# Substitutions in a nanobody directed at the Mapvirus head-to-tail stopper

Target, the head-to-tail stopper of Mapvirus: MSVPDVFLPLLYSVDHSAYDATATNDLGDPIPDWQEPVERDVYGWGPPQQETPKEVIVGDDRIRVELELMVPPGWQSKHRDKFDLGYGDDVVYYQVGPVEDYEHNPFGWNPGSVVNLVSIKGVL

Starting nanobody (numbered sequentially along the chain): EVQLVESGGGLVQPGGSLRLSCAASGFTFSSSTMSWVRQAPGKGLEWIGRIRIDGRIKYNPSLQSLVTISRDNSKNTLYLQMNSLRAEDTATYYCARLEFIANSSQTYWGQGTTVTVSS

Predicted structure:
């Protein structure tokens, strides 16, 4: 059972831009592109709470997670989606791997899901 | 030490208005995003709205017609104006400082001020 922990309301917001795998330039070449940002409310974010680096496997790649974004239940986003957390222009993060539905945590609460984020564009 | 002290709560009749204040100290108020949150007796926390350092405000859509958030950086004070109050607006009202420095979000809370709407 997920009791809002706190409970904490959804105090923070991020700009979420969904990755568009079908985008092309005027010459028809595939390009990475993202849809217009949509403001979405979240619980907050921070570095992974474990003592060792958190890694996510995407295909054959092992990717180190920089931030965990704490999102409400039923959140939908996908690998390569872009997030602007409000740190300023050109400071953006990218989702690596799927949304993690958190069933247990060592603190006795599960407020929803986790989105793993990195700032390194090379994982795109 | 970060301190947030809410004031202005009390008993008010239905249909009345009330302005709450949150006096801030121990941090650079003008560089902080601030928020109002309330908790009715026996209920969970309900977000009211948020004001950013550039003055942009976002409200809870269900409350936006009833409330106005403002800040006065020269007085280090956050305000919540509430109008047309109803019994369901009875709650403890908290101000909060939203900080996201060093790659994490961190929230600092005041102790709250109680508003009772009753005839």
């Amino acid at each position: 059972m997920s009791v809002p922990d706190v409970f904490l309301p959804l105090l923070y917001s991020v700009d979420h831009s969904a990755y568009d795998a079908t985008a092309t330039n005027d010459l028809g070449d595939p390009i990475p592109d993202w849809q217009e940002p949509v403001e979405r409310d979240v619980y907050g974010w921070g570095p992974p709470q474990q003592e060792t680096p958190k890694e996510v496997i995407v295909g054959d790649d092992r990717i180190r997670v920089e931030l965990e974004l704490m999102v409400p239940p039923g959140w939908q986003s996908k690998h390569r989606d872009k997030f602007d957390l409000g740190y300023g222009d050109d400071v953006v993060y990218y989702q690596v791997g799927p949304v993690e539905d958190y069933e247990h945590n060592p603190f006795g609460w599960n407020p929803g899901s986790v989105v793993n984020l990195v700032s390194i564009k090379g994982v795109l | 030490e970060v301190q947030l002290v809410e004031s202005g709560g009390g008993l008010v009749q239905p249909g009345g208005s009330l302005r709450l204040s949150c006096a801030a100290s121990g941090f650079t108020f003008s560089s902080s995003t601030m928020s109002w949150v309330r908790q009715a007796p026996g209920k969970g926390l309900e977000w009211i709205g948020r004001i950013r350092i550039d003055g942009r405000i976002k409200y809870n859509p269900s409350l936006q017609s009833l409330v106005t958030i403002s800040r006065d950086n020269s007085k280090n004070t956050l305000y919540l104006q509430m109008n047309s109050l109803r019994a369901e607006d009875t709650a403890t009202y908290y101000c909060a400082r939203l900080e996201f420095i060093a790659n994490s979000s961190q929230t600092y809370w005041g102790q709250g001020t109680t508003v009772t709407v009753s005839s």

All structures and binding effects were computed, and none was measured experimentally.

## The CDR3 and CDR2 contact surfaces

With T107D in place, the target was predicted to be engaged far worse than by the starting sequence. In the binder's CDR3, Thr107 had packed against target Leu11 and hydrogen-bonded to target Tyr12, whereas the aspartate variant could not be placed reliably. A carboxylate is costly to strip of water and probably suited this nonpolar patch poorly.

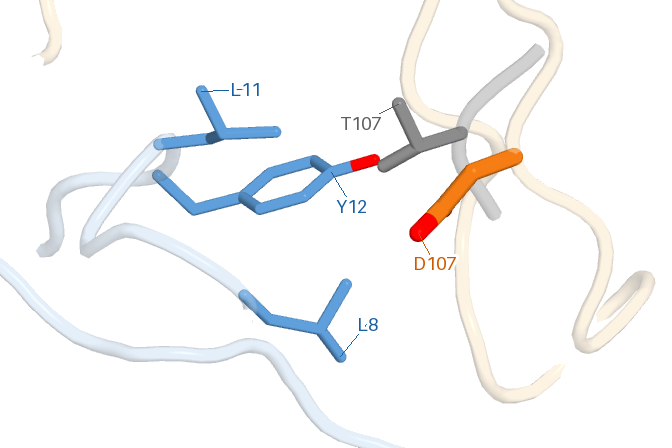
T107D laid onto the parent pose near target Leu8, Leu11 and Tyr12, with the old side chain gray, the new one orange and target residues blue. These views use one predicted model apiece and draw its polar contacts as dashes; only those that persist from model to model count as bonds in the text.

What S104R did was improve predicted binding. Ser104 of CDR3 had made a backbone hydrogen bond to target Tyr87, and arginine instead lay against target Gly46 and Pro47. Its longer, flexible side chain may have reached this loop more readily. The variant became the parent sequence.

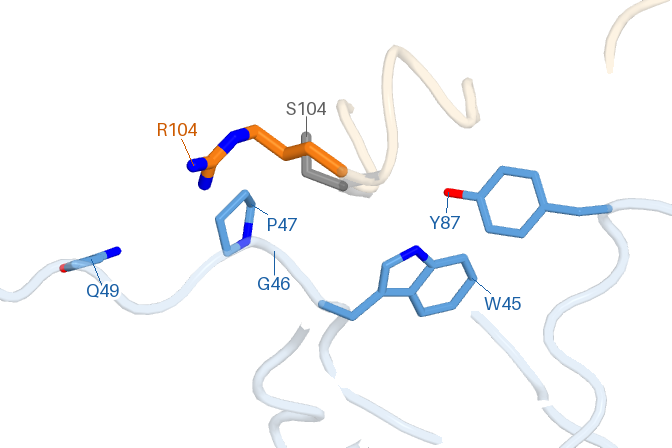
S104R with target Trp45, Gly46, Pro47, Gln49 and Tyr87.

The computed effect of K58S on binding was detrimental. In CDR2, the salt bridge from Lys58 to target Asp41 gave way to a hydrogen bond from serine to target Glu39. Binder Arg104 also exchanged its Gly46 contact for a backbone hydrogen bond to target Tyr87. A neutral hydroxyl was probably a poor replacement for a positive charge beside two acidic residues, and Lys58 was retained.

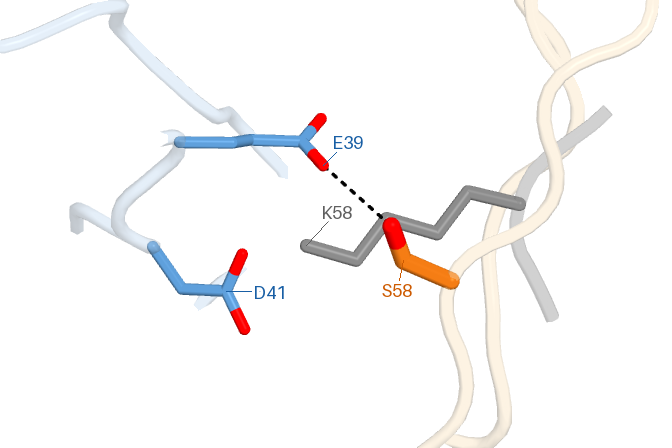
K58S with target Glu39 and Asp41.

With F100I in place, the modelled nanobody engaged the target far better than the parent sequence did. Phe100 of CDR3 had contacted target Tyr12, Trp45, Gly86 and Tyr87, and isoleucine kept all but Tyr12. Binder Ile101 gained a backbone hydrogen bond to target Tyr87 and framework Trp109 reached target Met1, while Arg104 loosened from target Gly46. The smaller hydrophobic side chain may have let the loop settle more favorably. This variant, F100I/S104R, became the parent sequence.

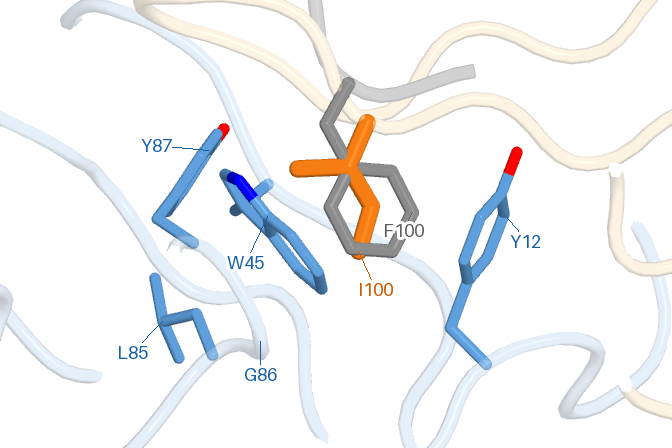
F100I with target Tyr12, Trp45, Leu85, Gly86 and Tyr87.

S105W sharply reduced predicted binding. Ser105 of CDR3 had nestled against target Tyr12 and Trp45, hydrogen-bonding to the Trp45 backbone through both its own backbone and its hydroxyl. The tryptophan variant yielded no dependable binding geometry and was set aside. An indole presumably could neither fit the space nor replace the hydroxyl.

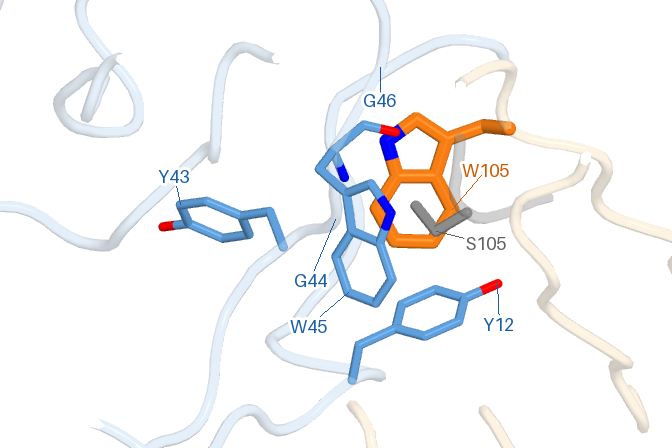
S105W laid onto the parent pose, with target Tyr12, Tyr43, Gly44, Trp45 and Gly46.

The predicted effect of E99P was strongly detrimental. Glu99 of CDR3 had only grazed target Tyr12, so direct contacts did not explain why the variant lacked a credible pose. Proline restricts backbone angles and removes an amide hydrogen, which may have distorted the loop. Glu99 was kept.

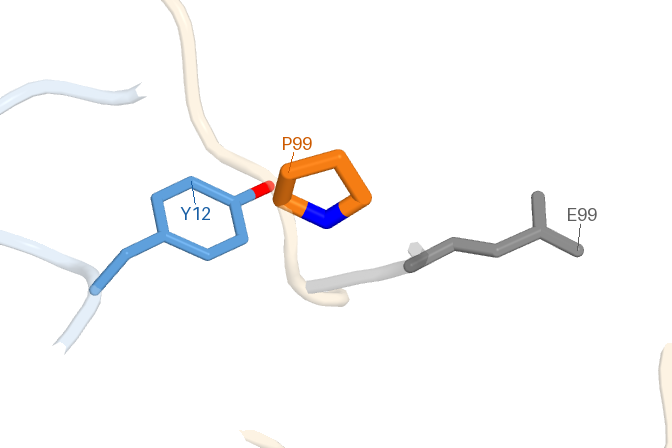
E99P laid onto the parent pose, with target Tyr12.

With R104W in place, computed engagement was far poorer than for the parent sequence, and the position of the nanobody became uncertain. In this parent, binder Arg104 only brushed target Trp45, Gly46, Pro47 and Tyr87. Difficulty accommodating a rigid, bulky ring therefore seemed a likelier cause than lost contacts. Arginine was retained.

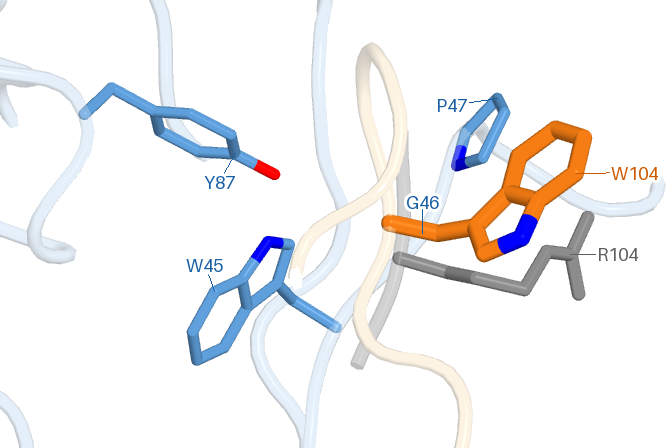
R104W with target Trp45, Gly46, Pro47 and Tyr87.

## The periphery of CDR2

R56S left predicted binding about as it was and was not carried forward. Neither arginine nor serine at this CDR2 position held a persistent contact with the target. Nearby, binder Arg50 moved its salt bridge from target Asp41 to Glu39 and lost its hydrogen bond to the target Leu11 backbone, while binder Arg52 lost its bond to target Ser13. These rearrangements apparently had little net cost.

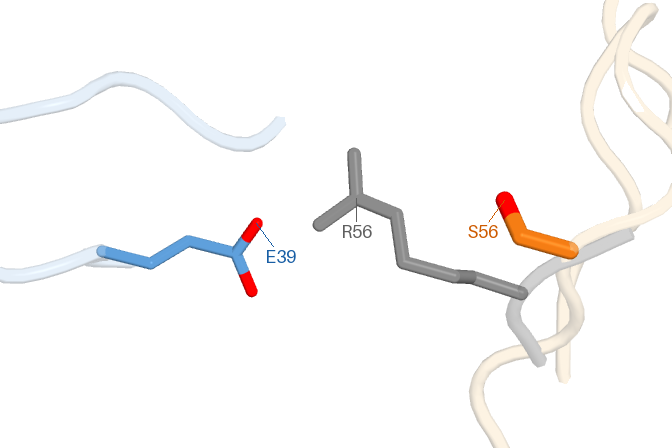
R56S with target Glu39.

## CDR3 against target Leu11, Tyr12, Trp45 and Tyr87

The modelled effect of L98F on binding was severely unfavorable. Leu98, at the base of CDR3, had rested against target Leu11 and Tyr12, but no convincing complex emerged with phenylalanine. Because both residues are hydrophobic, the result suggested that size and shape also mattered. Leucine stayed.

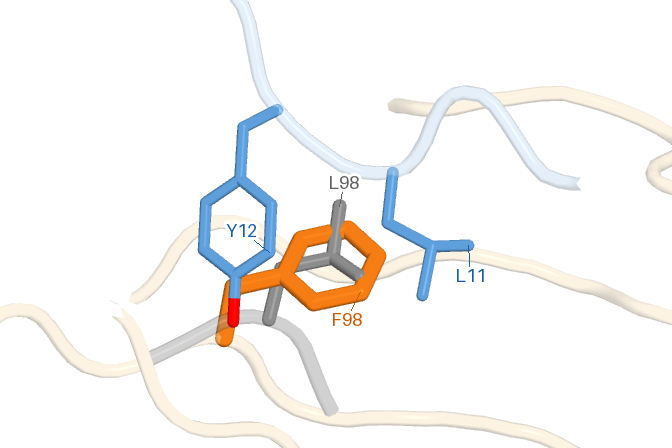
L98F with target Leu11 and Tyr12.

With S105Y in place, the target was expected to be bound far more weakly than by the parent sequence. The close fit of binder Ser105 against target Tyr12 and Trp45 gave way to an ill-defined arrangement, and the variant was dropped. Tyrosine retains a hydroxyl, but its ring probably held that group too far out to reproduce the bond to the Trp45 backbone.

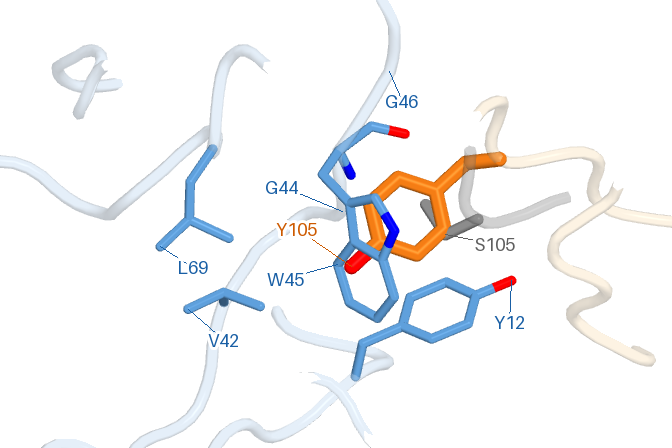
S105Y laid onto the parent pose, with target Tyr12, Val42, Gly44, Trp45, Gly46 and Leu69.

A102K left computed binding essentially unchanged. Ala102 of CDR3 had made glancing contact with target Tyr87 and Tyr93, and lysine skimmed only Tyr87. Packing of binder Asn103 on target Pro47 and of binder Trp109 on target Met1 was lost without evident penalty. The position seemed peripheral enough to accept a long, charged residue, but the parent sequence kept alanine.

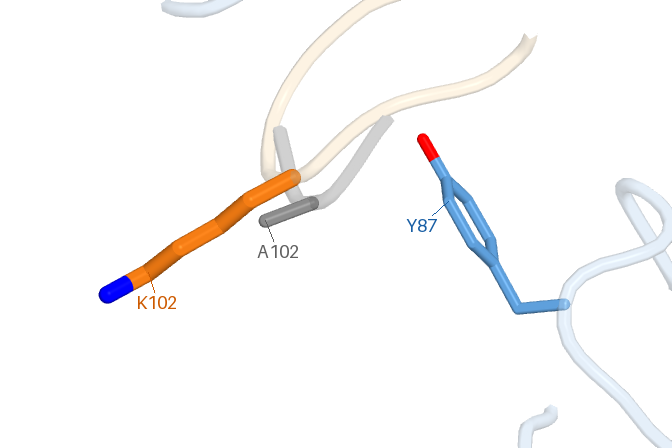
A102K with target Tyr87.

The effect of S105I on predicted binding was highly detrimental, and it was not adopted. Isoleucine removed the binder hydroxyl that had bonded to the target Trp45 backbone, and no trustworthy pose was obtained. Its branched side chain may also have crowded the pairing of the two backbones.

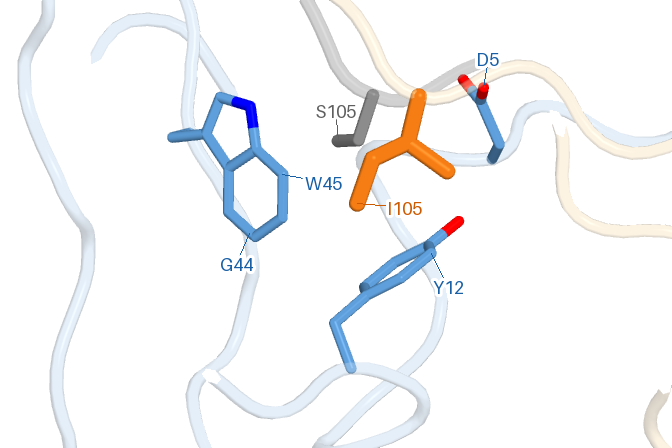
S105I with target Asp5, Tyr12, Gly44 and Trp45.

With S105G in place, modelled engagement fell far below that of the parent sequence, and the binding mode was unresolved. Glycine adds no bulk, so crowding alone could not account for the results at this binder position. The hydrogen bond from the serine side chain to target Trp45, unavailable to all four replacements, was a plausible common factor. Ser105 was retained.

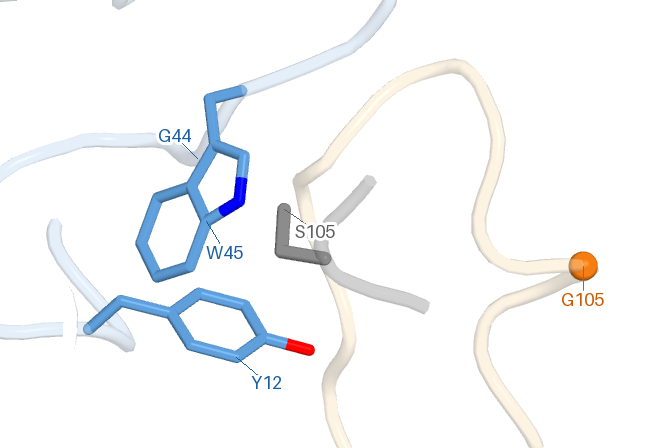
S105G laid onto the parent pose, with target Tyr12, Gly44 and Trp45.

What R104L did was reduce predicted binding. Where binder Arg104 had made only light contacts, leucine packed against target Pro47 and formed a backbone hydrogen bond to target Tyr87. Binder Ala102 also gained a backbone bond to Tyr87 and Asn103 reached target Leu67, although Trp109 left target Met1. These contacts did not readily explain the decline, which may have reflected the loss of arginine's charge or flexibility. The parent sequence stood.

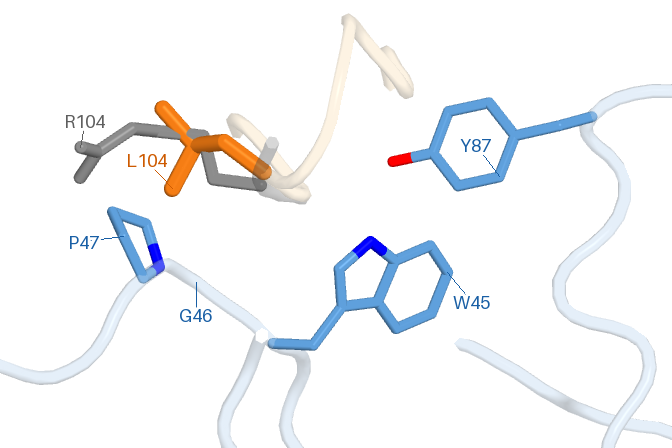
R104L with target Trp45, Gly46, Pro47 and Tyr87.

The computed effect of N103M was unfavorable. Asn103 of CDR3 had lain against target Pro47, whereas methionine contacted target Leu67, and binder Trp109 again lost target Met1. The new hydrophobic contact apparently did not repay those given up, and asparagine was kept.

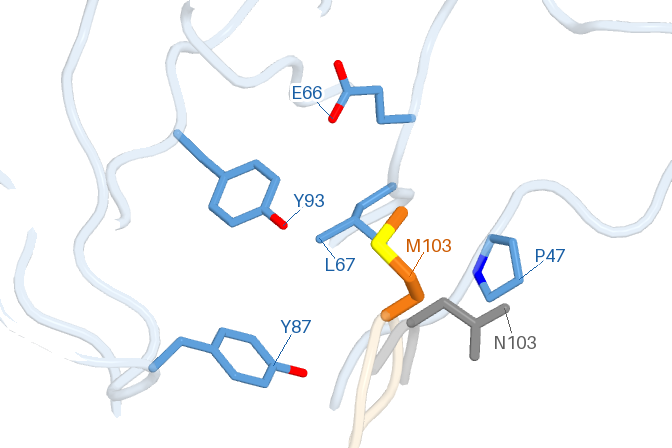
N103M with target Pro47, Glu66, Leu67, Tyr87 and Tyr93.

With L98K in place, the target was predicted to be engaged far worse than by the parent sequence. Binder Leu98 had covered target Leu11 and Tyr12, and the lysine variant could not be positioned with confidence. Burying a charge there was probably costly. Together with L98F, this suggested a need for a nonpolar side chain of moderate size.

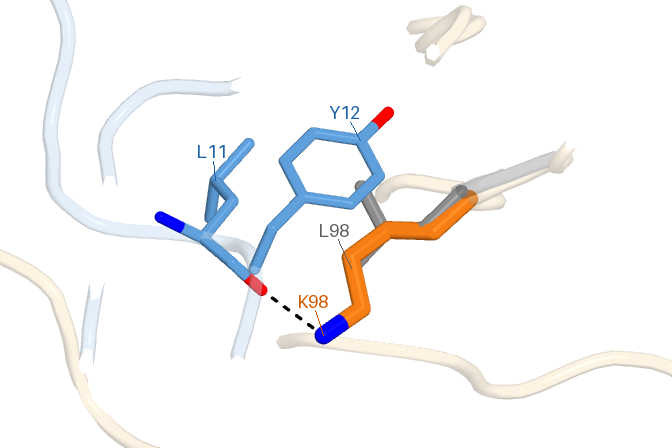
L98K with target Leu11 and Tyr12.

## The interface as a whole

The best variant overall was F100I/S104R. Its predicted binding was far better than that of the starting nanobody, and its interface was modelled with moderate confidence.

Final sequence: EVQLVESGGGLVQPGGSLRLSCAASGFTFSSSTMSWVRQAPGKGLEWIGRIRIDGRIKYNPSLQSLVTISRDNSKNTLYLQMNSLRAEDTATYYCARLEIIANRSQTYWGQGTTVTVSS

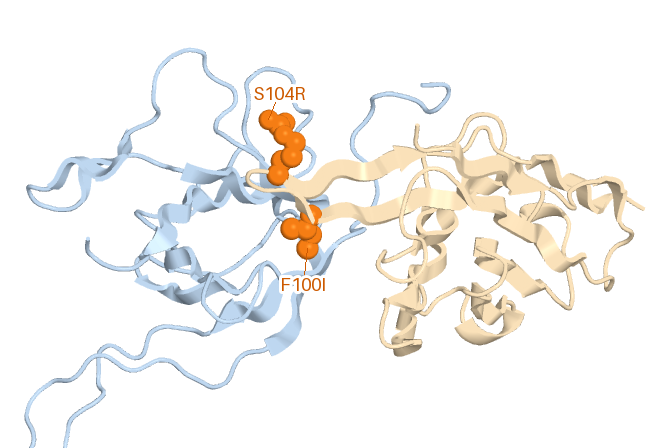
The final complex, with the target pale blue, the binder pale orange and the F100I/S104R side chains as orange spheres.

The predictions favored a closely fitted CDR3, with binder Leu98 and Thr107 against target Leu11 and Tyr12, and a small hydroxyl-bearing Ser105 bonded to the target Trp45 backbone. At binder position 100, facing target Trp45, Gly86 and Tyr87, compact isoleucine was much preferred to phenylalanine. Near target Pro47, arginine was the best residue examined at 104, and asparagine outranked methionine at 103.

Outside CDR3, the models favored a positive charge at binder position 58, opposite target Asp41. Binder Arg50 and Arg52 paired with the same acidic patch, and framework Val37, Leu45 and Trp109 covered the target's nonpolar N-terminal segment, although none of these five was varied. Binder positions 56 and 102 each tolerated the one substitution examined. The predictions argued against aspartate at 107, lysine at 98, aromatic bulk at 98, 100 or 104, proline at 99 and every replacement tried for Ser105.